The starting design was a nanobody lying against a mostly helical patch of tRNA(adenine(34)) deaminase. All structures and binding outcomes described here were predicted, not measured.

Target sequence: MNTNHTRFMNEAIKEAKIGLNEGGIPIGSVIVYKDQIIGRGHNQRVQNGNPLLHGEMDALQNAGRLDSSIYRESTIYSTLSPCIMCSGTIVHYKIPILVVGENETVKDTTMCEDFLIDNKIEIINMDVDECKSMMSTFIHNNKELWFEDISI

Starting nanobody: QVQLVESGGGLVQAGGSLRLSCAASGFTVSSYAMWWYRQAPGKEREWVAAIYPKTDNSWYADSVKGRFTISRDNAKNTVYLQMNSLKPEDTAVYYCNVIGPDSGGDIEEYWGQGTQVTVSA

The predicted pose of the binder on its target:
Amino acid sequence: MNTNHTRFMNEAIKEAKIGLNEGGIPIGSVIVYKDQIIGRGHNQRVQNGNPLLHGEMDALQNAGRLDSSIYRESTIYSTLSPCIMCSGTIVHYKIPILVVGENETVKDTTMCEDFLIDNKIEIINMDVDECKSMMSTFIHNNKELWFEDISI
Amino acid sequence: QVQLVESGGGLVQAGGSLRLSCAASGFTVSSYAMWWYRQAPGKEREWVAAIYPKTDNSWYADSVKGRFTISRDNAKNTVYLQMNSLKPEDTAVYYCNVIGPDSGGDIEEYWGQGTQVTVSA
Repeated sequence: MNTNHTRFMNEAIKEAKIGLNEGGIPIGSVIVYKDQIIGRGHNQRVQNGNPLLHGEMDALQNAGRLDSSIYRESTIYSTLSPCIMCSGTIVHYKIPILVVGENETVKDTTMCEDFLIDNKIEIINMDVDECKSMMSTFIHNNKELWFEDISI
Repeated sequence: QVQLVESGGGLVQAGGSLRLSCAASGFTVSSYAMWWYRQAPGKEREWVAAIYPKTDNSWYADSVKGRFTISRDNAKNTVYLQMNSLKPEDTAVYYCNVIGPDSGGDIEEYWGQGTQVTVSA
């Protein structure tokens, strides 16, 4: 396991923990360029009443307006495999590497993962027990909120 | 000034029990999720248990589920980890952890000093 991946996934987990403390969906993300975090965030749907602010989108917003060449040399870390919206954004900015904490608490991640792979995005699944347990506990305790977020 | 102080570790035979305490100061334990982690020699720190802010909802790593229970006592501003049916694999330094709200862009993460748990065969 690449020790830099563990370090930055732990930072994404910190963001998820902040979201959980705020009463939101505990999904966190960081964007890393040359071993520096250039953007970080967590799902803000509940906190800000904003259906677009998934963890990845929040991290990109907080990275700000950057030259596209920076994103093309970046890695994005997320505690949960991204939805189609966030996957499209990763492809749009050509972020070449996506590292996820887990892909088990959401049904059928195949479509988004195939889309990313078809667009030359490398996906690394770290299969982190803490990410899976935190998310599955949230889903179990907050089914109505979670079903709304995934449009069911 | 946020401070976390773990206690209650020690040497115990397999099958035994210990209760760890995490005494907190500088914040109210009921307002934040609280975590227990452990680190065995030569291994990465691993998550063990967590408890929700404001409620008593808790969750656990698969390796300890059914054997460990996290709880809090708001009057004592203290979080506990009750460890039953201990195994040699549970030998580690145990740490409690809290993440404070991000104010001004900095993440405030706090760890205690740790308490050693040693489980002999």

The binder's CDR3 loop covered target K14, K17 and I18, and the backbones of binder A33 and I99 hydrogen-bonded to target N21. CDR2 rested on target L20, S133, M134 and T137, while framework residues Y37 and W47 met the area around target E130. Each candidate was compared with the parent, the best design up to that point. Mutated positions always belong to the binder, and the residues they touch to the target.

The first candidate combined K54R in CDR2 with P101R in CDR3, where neither original residue had a lasting contact. It scored above the start and became the parent. R54 hydrogen-bonded to the backbone of target N21, R101 lay against I18, and binder Y32 settled onto N21, although binder N97 lost its hydrogen bond to K17. The long reach of either arginine could explain the gain.

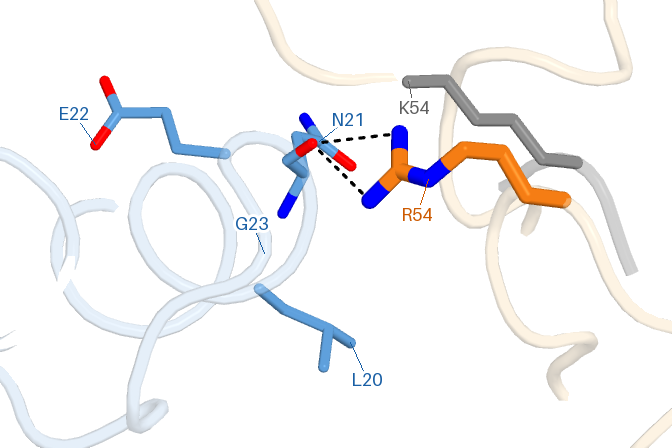
K54R is shown near target L20, N21 and E22, with the old side chain gray, the new one orange and target residues blue. Throughout, dashed lines are the polar contacts of just the one model drawn; the text follows the consensus of the predictions, so the two can differ.

A33R replaced the CDR1 alanine whose backbone bonded to target N21. Predicted affinity was far lower, and no reliable binding arrangement emerged. A backbone held so close to the target probably left little room for a long, charged side chain.

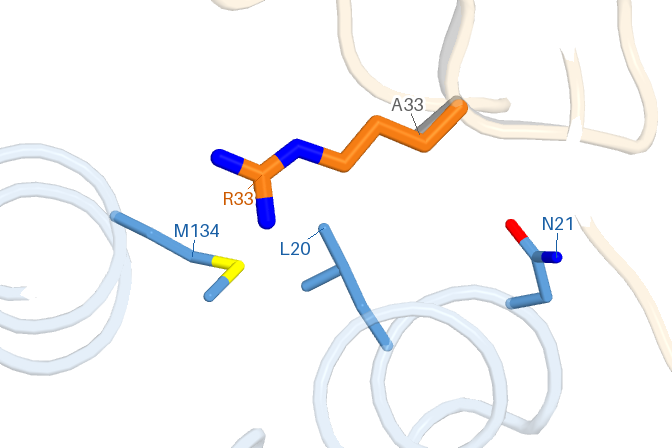
A33R is overlaid on the parent's pose beside target L20, N21 and M134.

Y32T, G100I and R101T came together. Y32 had rested on target N21 and R101 on I18, which G100 only grazed. The calculation strongly disfavored the set. All three new residues merely brushed those partners, suggesting looser packing, though no single mutation could be blamed.

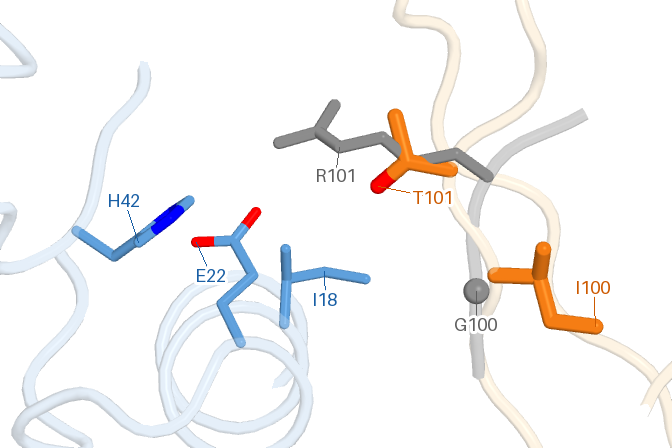
R101T and G100I appear with target I18, E22 and H42.

W35H and N57T changed a tryptophan spanning target K17, E130 and M134 and an asparagine bonded to N141. This candidate scored far below the parent. T57 kept the hydrogen bond, but H35 reached only K17, so the smaller ring was the likelier cause.

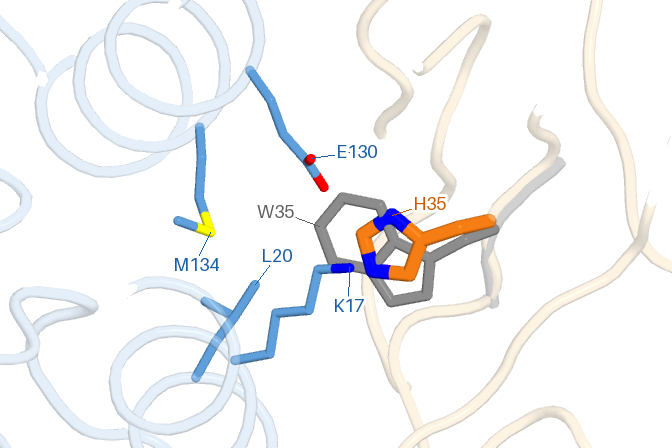
W35H is shown among target K17, L20, E130 and M134.

The same two residues, with the same original partners, were next mutated as W35N and N57W. Predicted affinity was lower. W57 leaned on target N141, while N35 hardly reached K17 and E130. Both pairs suggested that a small polar group could not replace the broad surface of W35, although neither tested it alone.

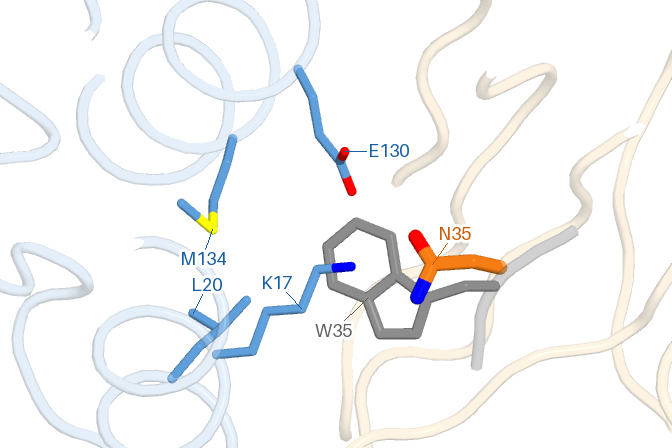
W35N is shown among target K17, L20, E130 and M134.

Another candidate carried Y52L, I99W and I107M. Y52 had touched target L20 and T137 and bonded to N142, I99 had covered K14, K17 and I18, and I107 had met K14, E15 and I18. It scored far below the parent and could not be placed with confidence. Tryptophan may have crowded the helix at position 99, but the other changes could have contributed.

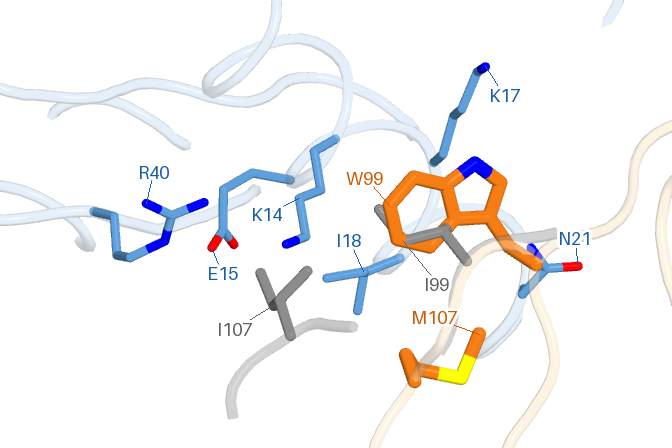
I99W and I107M appear with target K14, E15, K17, I18 and N21.

W59T removed a CDR2 ring that bridged target L20, S133, M134 and T137. The calculation disfavored it. Threonine still touched S133 and formed a hydrogen bond to T137, but no longer reached L20 or M134. The added polar contact apparently did not repay the lost hydrophobic cover.

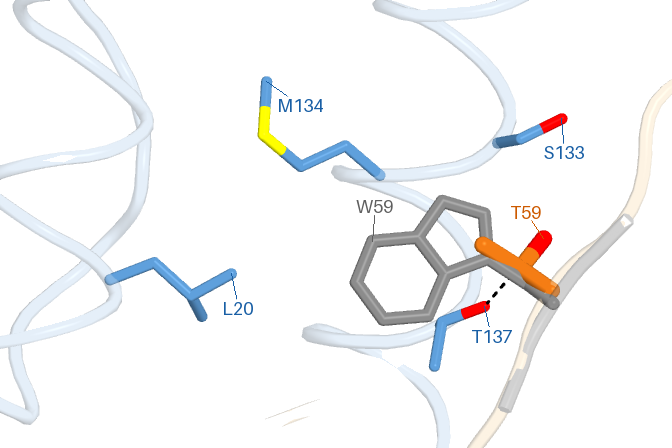
W59T is drawn with target L20, S133, M134 and T137.

R101G took away the side chain lying on target I18, and predicted affinity fell sharply. Glycine scarcely met I18, and binder I99 lost its contact with K14, although binder S103 gained a hydrogen bond to target Q44. Glycine's flexibility may have unsettled CDR3 beyond the mutated site.

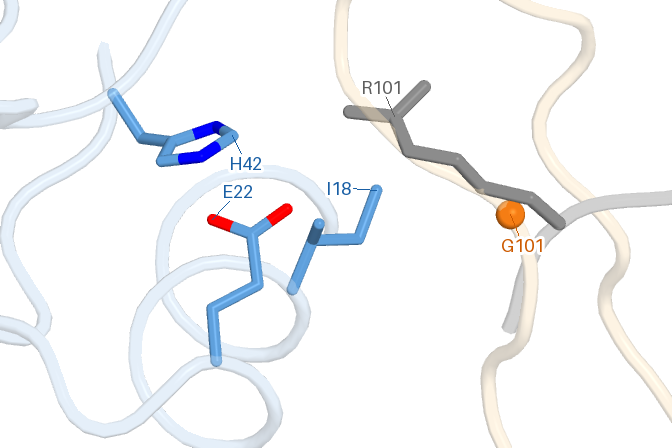
R101G is drawn with target I18, E22 and H42.

Y32L, R54H and R101N altered two residues contacting target N21 and one contacting I18. The candidate scored about level with the parent, which was retained. L32 still rested on N21, H54 had no stable partner, and N101 only skimmed I18. Binder N97 regained its bond to target K17, perhaps offsetting those losses. Neither arginine seemed indispensable in this combination.

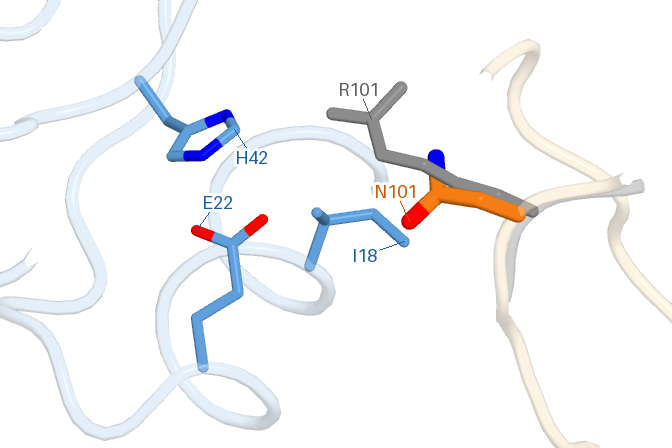
R101N appears beside target I18, E22 and H42.

E109D shortened the CDR3 acid that formed a salt bridge with target K14. Predicted affinity was higher, and this became the new parent. D109 kept the salt bridge and also packed against K14, while the bond from binder N97 to target K17 returned. With one methylene fewer, aspartate probably held the same charge in a snugger fit.

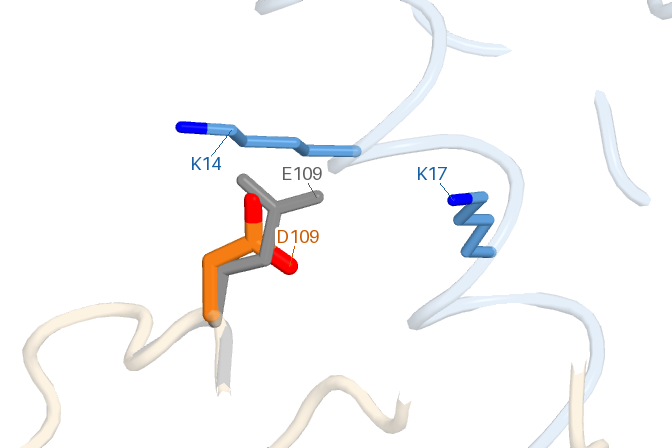
E109D is shown with target K14 and K17.

S31G and A33L changed a serine that grazed target N21 and the alanine whose backbone bonded to it. The pair was heavily disfavored by the calculation, which found no convincing complex. Crowding at position 33 was again plausible, though the glycine may also have loosened CDR1.

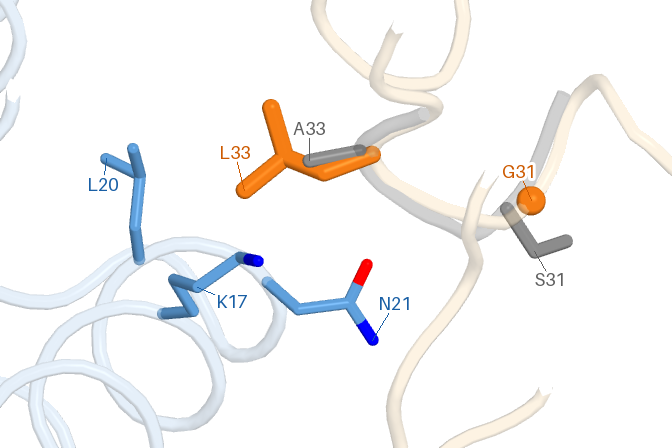
A33L and S31G appear with target K17, L20 and N21.

I107L and D109G replaced an isoleucine lying on target K14 and I18 and the aspartate paired with K14. This candidate scored far below the parent, and its position on the target was uncertain. Glycine cannot form a salt bridge, which made the missing charge a reasonable, though unproven, explanation.

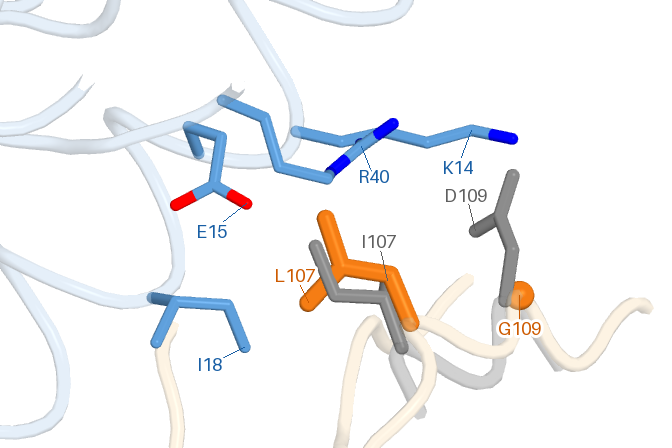
I107L and D109G are drawn with target K14, E15 and I18.

A33F put an aromatic ring on the residue bonded through its backbone to target N21. Predicted affinity was lower. F33 pressed against L20 and N21 but lost the hydrogen bond, and binder Y32, Y52 and P53 lost their packing on those two residues. New polar contacts elsewhere, including a salt bridge from binder R101 to target E22, apparently did not compensate for the disturbed neighbors.

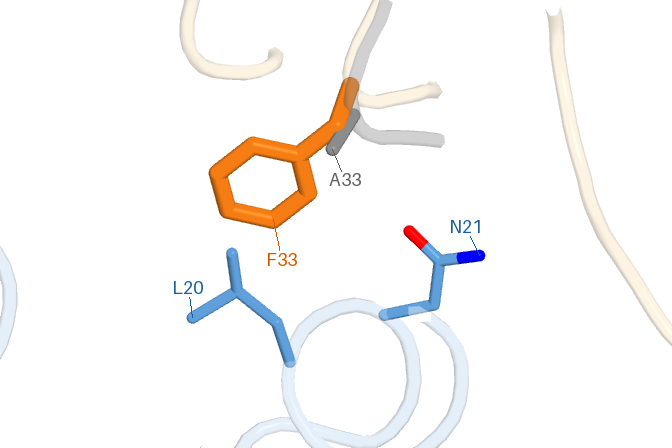
A33F is shown beside target L20 and N21.

Y52L, P53A and I107L followed. Y52 had contacted target L20, T137 and N142, P53 had rested on L20, and I107 on K14 and I18. The calculation strongly disfavored them. L52 kept only L20 and A53 had no steady partner, whereas L107 retained both contacts. This pointed toward CDR2, where proline may have supplied loop shape as well as packing.

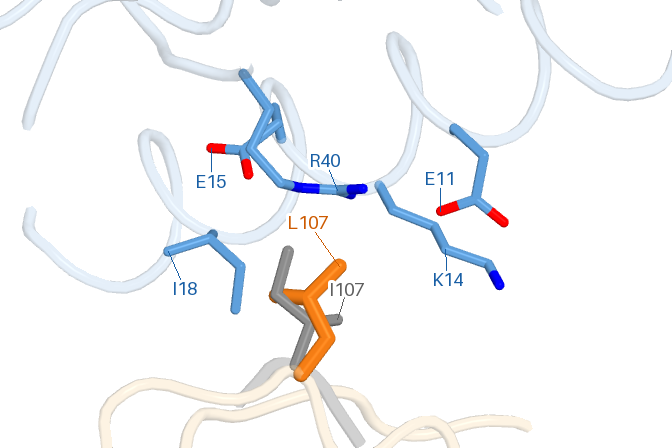
I107L appears with target K14, E15 and I18.

R101T, now on its own, replaced the arginine against target I18. Predicted affinity was essentially unchanged, and the parent stayed. Threonine also packed on I18, so a positive charge seemed unnecessary here. The earlier drop with Y32T and G100I therefore probably arose from those mutations or from the combination.

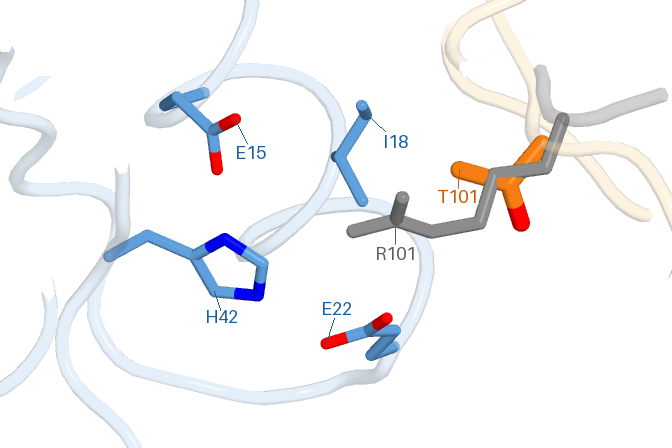
R101T is drawn with target E15, I18, E22 and H42.

Y52A, I99V and E108Q changed the tyrosine touching target L20, T137 and N142, the isoleucine over K14, K17 and I18, and a glutamate without a regular partner. The candidate scored above the parent and replaced it. V99 preserved all of isoleucine's contacts, including the backbone bond to N21, while A52 and Q108 made no lasting ones. The contacts did not explain the gain, but they suggested that the tyrosine was dispensable here.

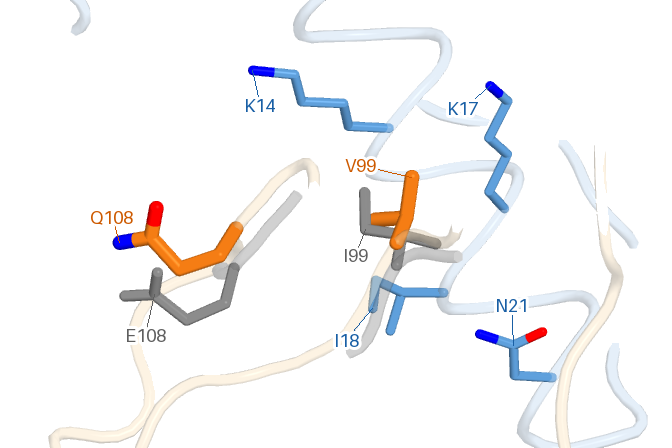
I99V and E108Q appear with target K14, K17, I18 and N21.

A33V and S58T enlarged the alanine bonded to target N21 and a serine that brushed T137. Predicted affinity was much lower. V33 kept the bond and added packing on L20 and N21, while T58 remained marginal. However, binder P53, W35 and W47 lost contact with target L20, E130 and D129, respectively. Even a little extra bulk at position 33 may have shifted how the nanobody sat.

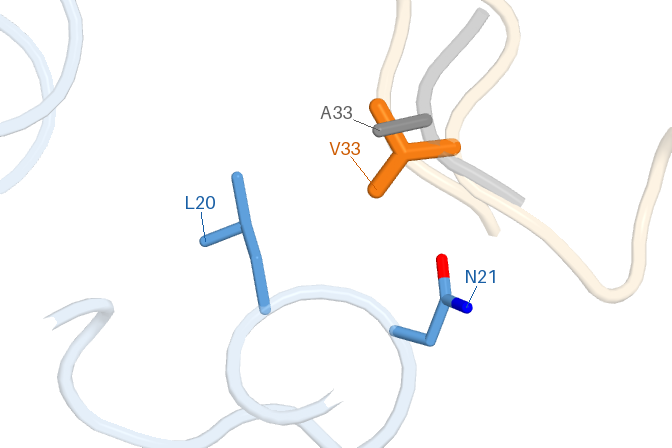
A33V is shown beside target L20 and N21.

The best design carried Y52A, K54R, I99V, P101R, E108Q and E109D. It scored far above the start, and its interface was predicted with confidence.

Final nanobody: QVQLVESGGGLVQAGGSLRLSCAASGFTVSSYAMWWYRQAPGKEREWVAAIAPRTDNSWYADSVKGRFTISRDNAKNTVYLQMNSLKPEDTAVYYCNVVGRDSGGDIQDYWGQGTQVTVSA

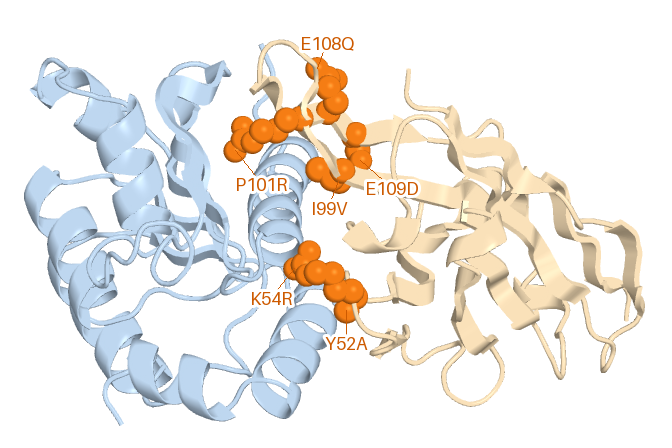
The final complex is shown with the target pale blue, the binder pale orange and the side chains that differ from the start as orange spheres.

Against this target, the predictions favored a close fit along the helix running through K14, K17, I18 and N21. On the binder, that meant alanine at 33 and a compact aliphatic residue at 99, both with backbones bonded to target N21, plus isoleucine at 107 and a short acid at 109 facing target K14. They also favored broad tryptophans at 35 and 59, reaching across to the target helix bearing E130 and M134, alongside binder P53 and the unvaried Y37 and W47. Binder positions 52, 54 and 101 were more accommodating, at least in some combinations. The changes to avoid, by these predictions, were larger residues at 33, small polar replacements for either tryptophan and glycine at 101. Tryptophan at 99 and glycine at 109 were also suspect, though each was seen only with other mutations.